# Fitting a minibinder to a Halobacillus VOC domain protein

The starting design is a helical minibinder of 65 residues, set against a VOC domain-containing protein from Halobacillus. All structures and binding changes described here come from computer prediction, not from the lab.

Target sequence: MKVHHLGVPVEELTSSVDIYERLGFQVVKRFTLGEEKIAFMEKNEWLVELIESPDSLQGHICLEVKDASEIPAEAVWIEGPFRMDDWSSSFYQLGEEVIEWLIVEETKRG

Starting design: MKKISEMSSEEMFEYLKDNIKEAKEEKGSIKGLFLIQKTIHEIVYFAARKGSEKEVQELFDDLLQ

Predicted complex (target, then binder):
Amino acid sequence: MKVHHLGVPVEELTSSVDIYERLGFQVVKRFTLGEEKIAFMEKNEWLVELIESPDSLQGHICLEVKDASEIPAEAVWIEGPFRMDDWSSSFYQLGEEVIEWLIVEETKRG
Amino acid sequence: MKKISEMSSEEMFEYLKDNIKEAKEEKGSIKGLFLIQKTIHEIVYFAARKGSEKEVQELFDDLLQ
Repeated sequence: MKVHHLGVPVEELTSSVDIYERLGFQVVKRFTLGEEKIAFMEKNEWLVELIESPDSLQGHICLEVKDASEIPAEAVWIEGPFRMDDWSSSFYQLGEEVIEWLIVEETKRG
Repeated sequence: MKKISEMSSEEMFEYLKDNIKEAKEEKGSIKGLFLIQKTIHEIVYFAARKGSEKEVQELFDDLLQ
């Protein structure tokens, strides 16, 4: 399993982006999804997803897996899949935590 | 138990340093990743309220190393 990003809820996206930029992060993607304002911030090998939502939001981690069989059987699906380019991801509840599992879709040989 | 909002700047800085140490002790585990995620959230709170830019930079650099 490889870490793709950390999901961090913030109160106000623009001021949070400013803080991260002053600390050496760069905005690599920024968009709105429904009522959520999102910015992906990158520094070195770390990718942090900043999420401003009108509702209380729980933070999460996003892990890359090869396929759905690597997702623990006890994880309870919450929502998804969300598709983007070559990958899809879904959110699960695992115990008290929220994990996004991202599957990088590869063109199969043959 | 003292809430992070009730801490002085110095108390909050030391609290965050302790959280970073705990996260590093759990490196390579899902628990460690959630400790990192939680600690980032708290560092941003510190930065928004009381933390100097230098203190916040030190905490982030230590955490993400």

The binder's helix 2 lies along the target's strands, with I30, L33 and F34 against a largely nonpolar patch that includes target V3, I61, L63 and I99. Further along, binder Q37 and H41 form hydrogen bonds to the target's backbone. The binder's helix 3 covers target L23, F25 and W46, while salt bridges join binder E53 to target R22 and binder D61 to target K43.

Each step makes substitutions in the parent sequence, meaning the best design so far, and is judged against it.

## Around the target's helix

Introduce A47M in the binder's helix 2 and what you get is no real shift in predicted binding. The alanine only grazes target I19, whereas methionine reaches target R22 and L23. Meanwhile binder H41 loses its hydrogen bond to the backbone of target P9, so gains and losses may cancel. The parent sequence keeps its alanine.

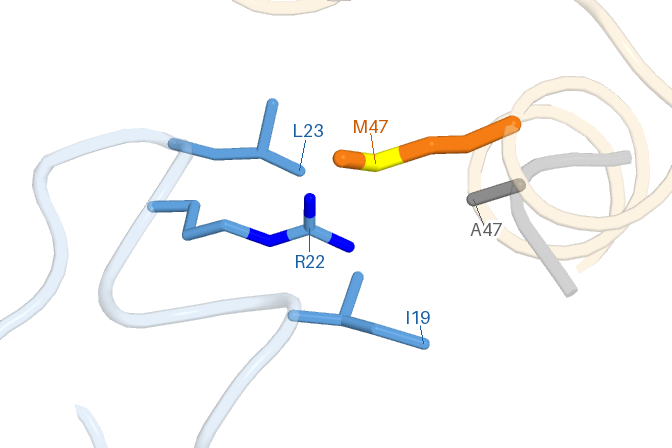
A47M beside target I19, R22 and L23, with the old side chain in gray, the new one in orange and target residues in blue. These views use one predicted model apiece and draw its polar contacts as dashes; the text follows the consensus of the predictions, so the two can differ.

Next comes Q57H, in helix 3, and the modelled outcome for binding is essentially no change. Glutamine rests against target L23, while histidine only brushes L23 and target K43. Trading one polar side chain for another seems to offer this leucine little, and the substitution is not kept.

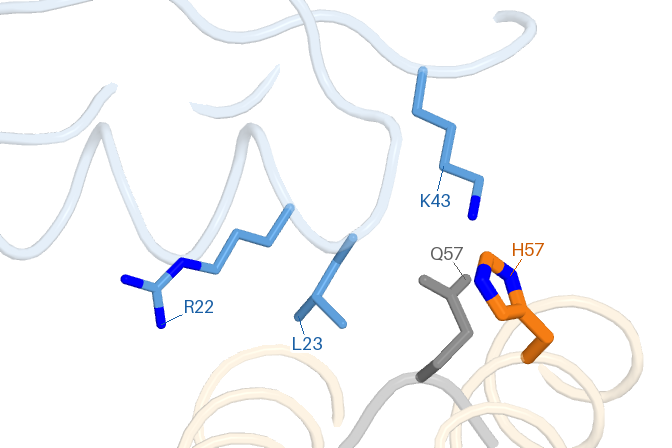
Q57H with target R22, L23 and K43.

The I40E variant shows greatly reduced predicted binding. In the parent sequence, this helix 2 isoleucine sits against target V8; with glutamate, the complex can no longer be modelled reliably. The likely cause is the cost of burying a charge against a nonpolar surface. I40 stays.

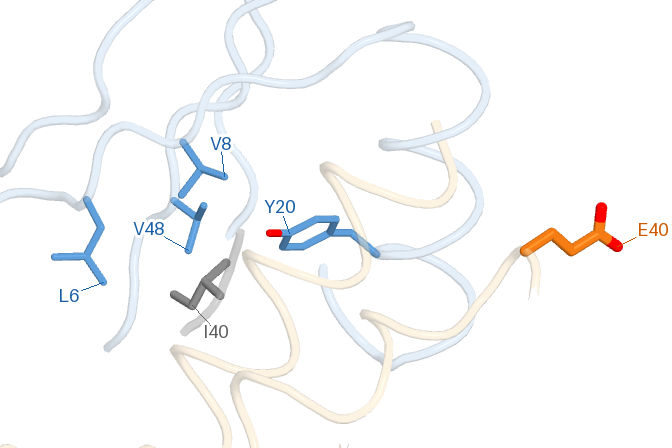
I40E, laid onto the parent sequence's pose, with target L6, V8, Y20 and V48.

Put E53R into the loop before helix 3 and predicted binding declines. The glutamate forms a salt bridge with target R22, and the arginine variant has no dependable placement on the target. Reversing the charge presumably turns attraction into repulsion, so E53 is retained.

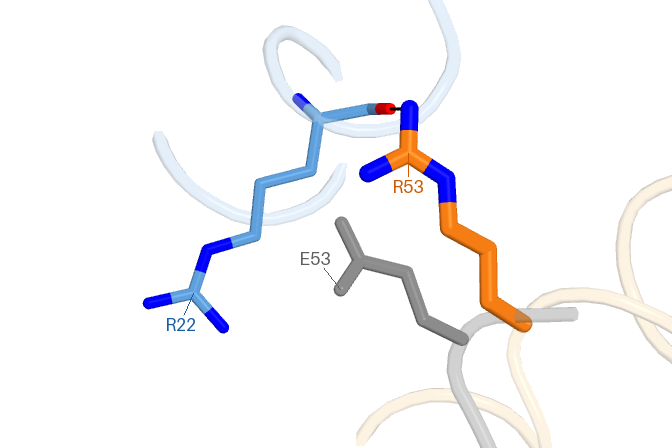
E53R with target R22.

## Helix 2 along the target's strands

The binder now receives H41R, and the computed result is an improvement in binding. Histidine touches target P9 and hydrogen-bonds to its backbone. Arginine gives up that bond but lies against both V8 and P9 of the target, probably helped by its long, flexible stem. Nearby, binder Q37 gains a hydrogen bond to the backbone of target H60, and binder L33 reaches target W46. H41R joins the parent sequence.

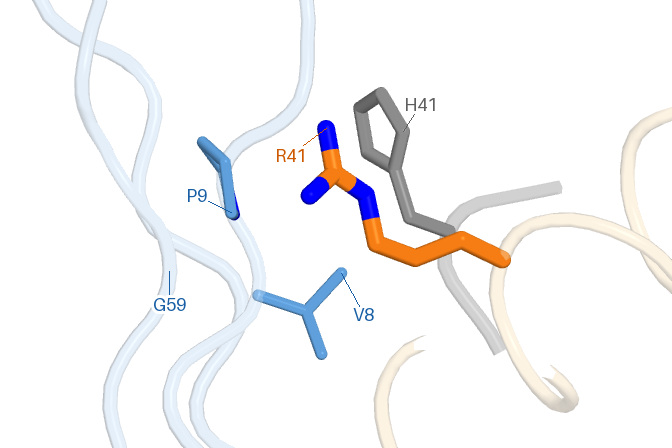
H41R with target V8, P9 and G59.

The Q37G variant is predicted to bind far more weakly. Glutamine fits against target L6 and G59 and hydrogen-bonds to the backbone of target G7 and H60. Glycine can do none of this, and it also tends to destabilize helices. No trustworthy model of the complex emerges, which suggests that Q37 helps fix the binder's position. It stays.

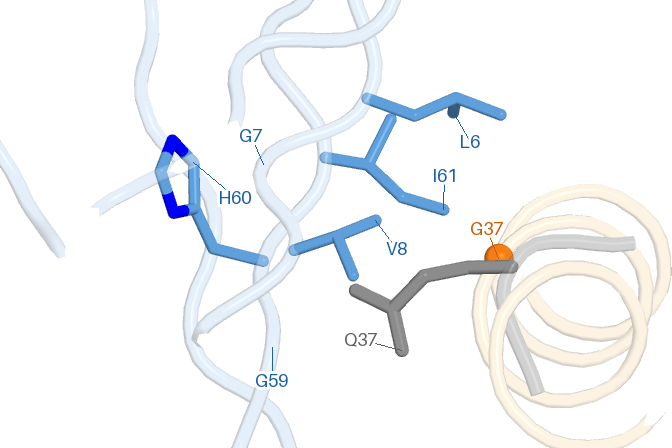
Q37G with target L6, G7, V8, G59, H60 and I61.

Introduce I30F, near the start of helix 2, and you get a steep decline in predicted binding. Isoleucine contacts target L63 and I99. Phenylalanine keeps those partners and adds target P72, L94 and W101, although binder L33 loses target W46. The added contacts do not explain the result; perhaps the ring disturbs how the helix sits. The parent sequence keeps I30.

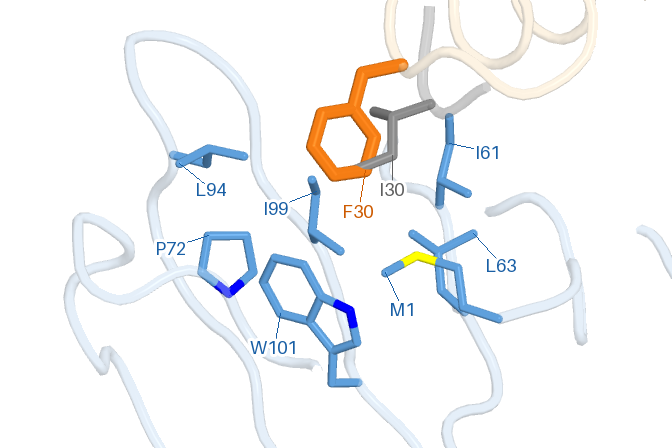
I30F with target M1, I61, L63, P72, L94, I99 and W101.

## The surface around target L23

Two substitutions arrive together, S29T/Q57V, and the modelled outcome is better binding. Binder position 29, in the loop before helix 2, only skims target M1 as either serine or threonine. In helix 3, Q57 by now makes just glancing contact with target R22 and L23, whereas valine settles against L23, as does binder A47. A nonpolar partner for that leucine is a plausible benefit, but neither substitution is tested alone. Both are carried forward.

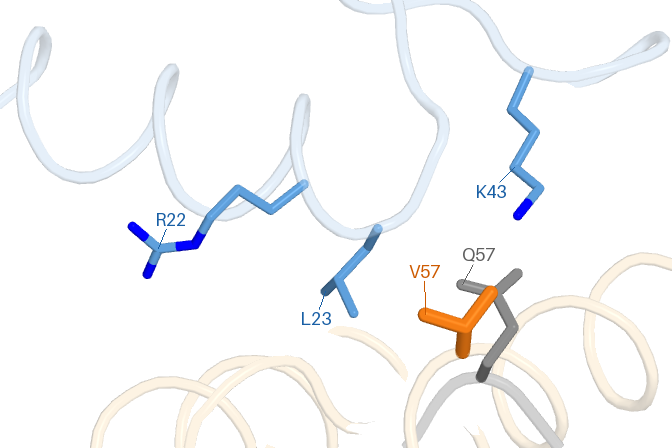
Q57V with target R22, L23 and K43.

The A47G variant shows reduced predicted binding. Alanine's methyl group now touches target L23, and glycine leaves no steady contact in its place. The salt bridge from binder D61 to target K43 also disappears. Since methionine was tolerated earlier, this position seems to need some side chain, for contact or for helix stability, without profiting from a large one. A47 remains.

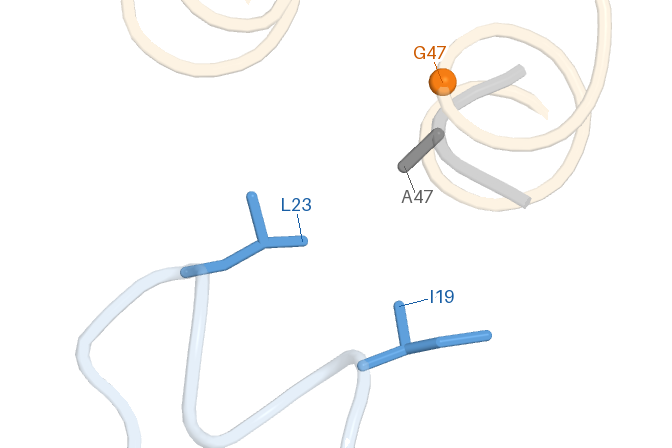
A47G with target I19 and L23.

Make F60Q in helix 3 and predicted binding falls. Phenylalanine lies against target L23 and F25. Glutamine keeps L23 and forms a hydrogen bond with target K43, but lets go of F25, while binder A47 and L64 lose contact with target L23 and K43, respectively. The new bond apparently cannot make up for the lost nonpolar contact, and the substitution is dropped.

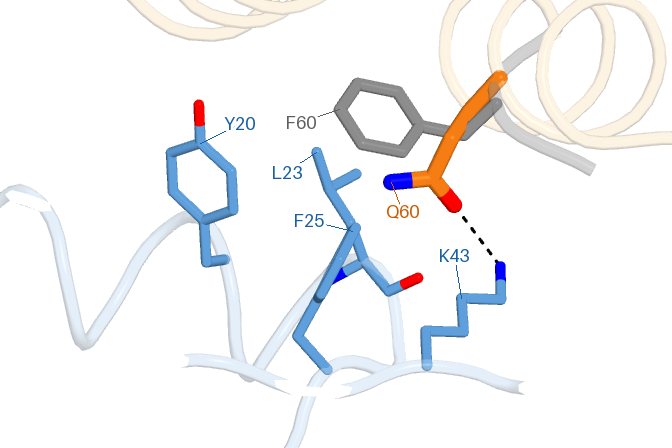
F60Q with target Y20, L23, F25 and K43.

## The nonpolar faces of helices 2 and 3

Helix 2 takes F34Y/I36W, and the computed outcome is a large decline in binding. In the parent sequence, F34 sits among target H60, I61, E97 and I99, and I36 touches target W46. The variant cannot be placed with any certainty. Tyrosine's hydroxyl or tryptophan's bulk could each spoil a close fit, and this step cannot tell them apart. Neither is kept.

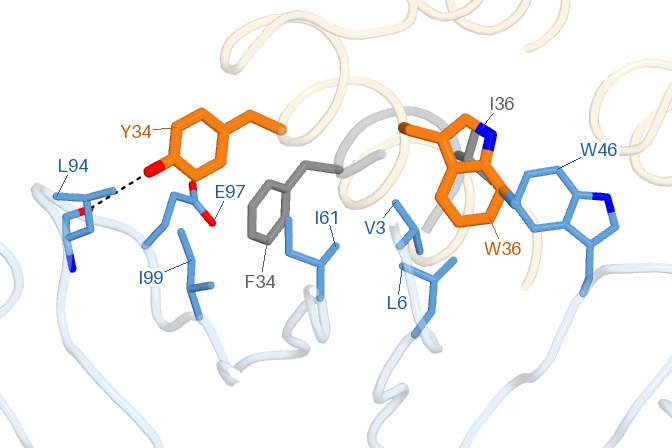
F34Y/I36W with target V3, L6, W46, I61, L94, E97 and I99.

The L33W/V44M variant, also altered in helix 2, is expected to bind less well. Both larger residues keep the old partners: target V3, W46 and I61 for position 33, and target I19 and Y20 for position 44. Elsewhere contacts slip, including binder Q37 with target L6 and binder A47 with target L23. Extra bulk at either site may nudge the binder out of place. The parent sequence is unchanged.

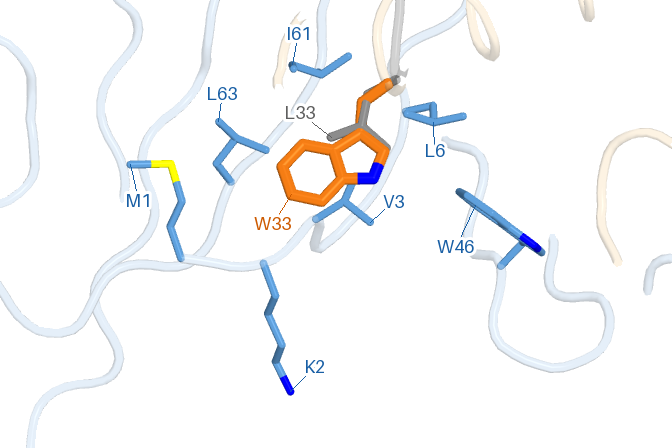
L33W with target M1, K2, V3, L6, W46, I61 and L63.

Introduce F60R/L64T in helix 3 and what follows is a sharp drop in predicted binding. Arginine holds on to target L23 but loses F25. Threonine still touches target K43, but gives up both the leucine's contact with target W46 and its backbone hydrogen bond to that residue. The salt bridge between binder D61 and target K43 goes too. Polar side chains seem poorly suited to this aromatic patch, though the loss cannot be assigned to either one. Both are discarded.

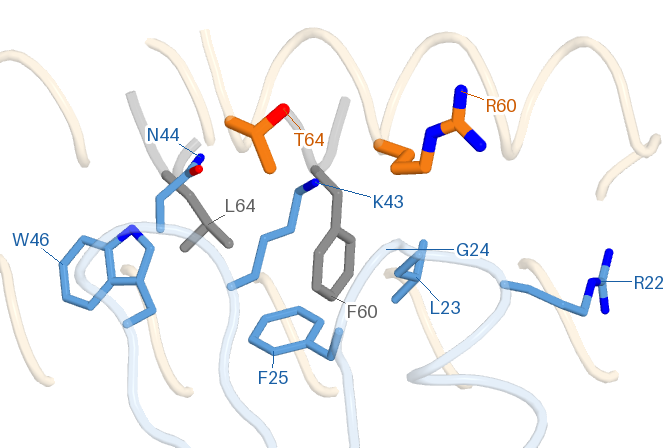
F60R/L64T with target R22, L23, G24, F25, K43, N44 and W46.

The next substitution is V44L, in helix 2, and the modelled outcome is much weaker binding. Valine nestles against target I19 and Y20, while the leucine variant yields no reliable complex. Leucine is only one carbon larger and branches further from the backbone, so the space here is probably tight. That would also fit the decline seen when V44M was one of a pair. V44 stays.

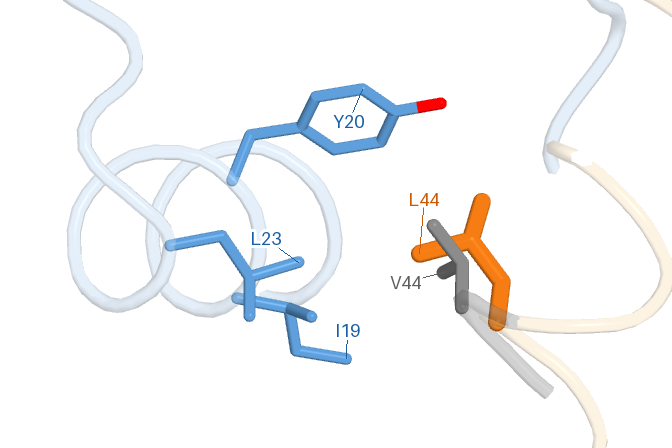
V44L with target I19, Y20 and L23.

## From the target's P9 to its F25

The R41D variant shows greatly reduced predicted binding. Arginine spans target V8 and P9, but aspartate hardly reaches V8, and binder Q37 and A47 lose their contacts with target L6 and L23. With arginine ahead of histidine and aspartate well behind arginine, reach seems to matter here. Charge may contribute, although the arginine forms no salt bridge with the target. R41 is retained.

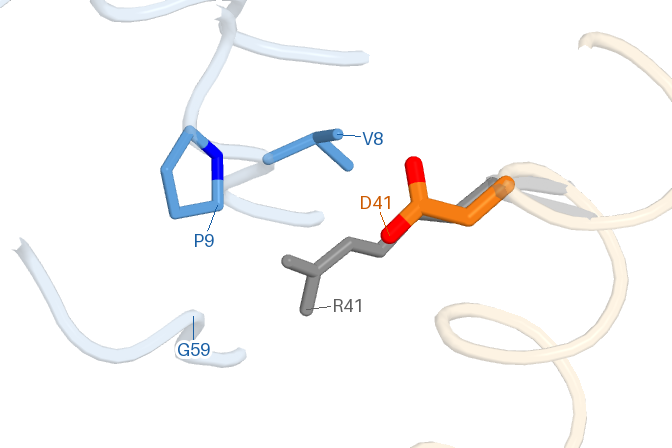
R41D with target V8, P9 and G59.

Add A48L in helix 2 and you get a decline in predicted binding. Alanine only brushes target I19. Leucine makes fuller contact with it, but the neighboring binder residue A47 comes away from target L23. The larger side chain may prop this end of the helix away from the surface. The parent sequence keeps A48.

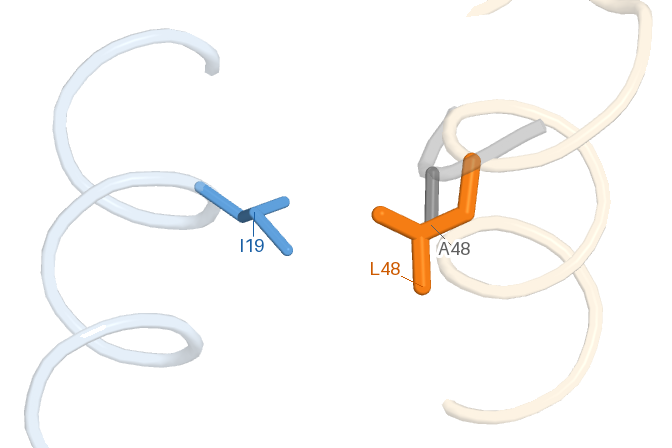
A48L with target I19.

Helix 3 receives F60M, and the computed outcome is a large improvement in binding. Phenylalanine contacts target L23 and F25, whereas methionine contacts F25 and K43, and binder V44 now reaches target L23. Unlike the glutamine and arginine tried here, methionine is nonpolar and keeps F25. It is also slimmer and more flexible than phenylalanine, which may let the binder settle more closely. F60M is carried forward.

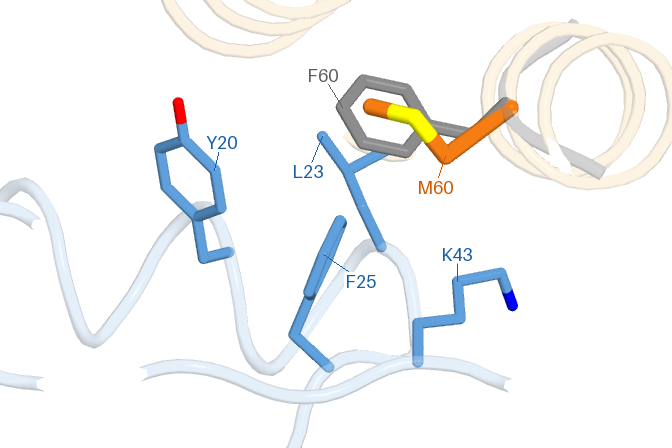
F60M with target Y20, L23, F25 and K43.

## What this target wants

The best design overall carries S29T/H41R/Q57V/F60M. It is predicted to bind far better than the starting design, and its interface is modelled with confidence.

Final design: MKKISEMSSEEMFEYLKDNIKEAKEEKGTIKGLFLIQKTIREIVYFAARKGSEKEVVELMDDLLQ

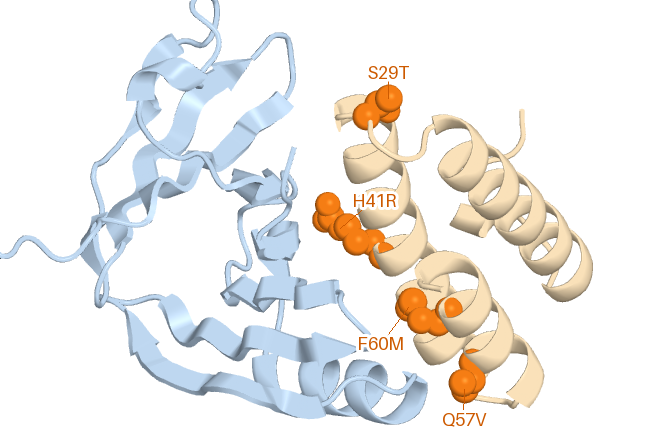
The final complex, with the target in pale blue, the binder in pale orange and side chains that differ from the start as orange spheres.

Along the target's strands, the predictions favor a closely fitted nonpolar face on helix 2. That means isoleucine at binder position 30 against target L63 and I99, and isoleucine at 40, which ends up against target Y20. Binder L33, F34 and I36 complete this face, though they were only varied in pairs. Position 37 favors a glutamine that can hydrogen-bond to the backbone of target G7 and H60, and position 41 a long side chain, such as arginine, over target V8 and P9.

Around the target's helix, the predictions favor compact residues on the binder: valine at 44, alanine at 47 and 48, and probably valine at 57. Beside target F25, K43 and W46, they favor flexible, nonpolar methionine at binder position 60, with L64 and the D61 salt bridge alongside. Binder E53 is preferred over arginine near target R22, although its salt bridge is not seen in the final model.

The predictions argue against extra bulk at binder positions 30, 44 and 48, glycine at 37 or 47, acidic residues at 40 or 41, and polar residues at 60. On this target, a side chain that touches more residues is not necessarily a better one, and its effect on neighboring contacts deserves as much attention as its own.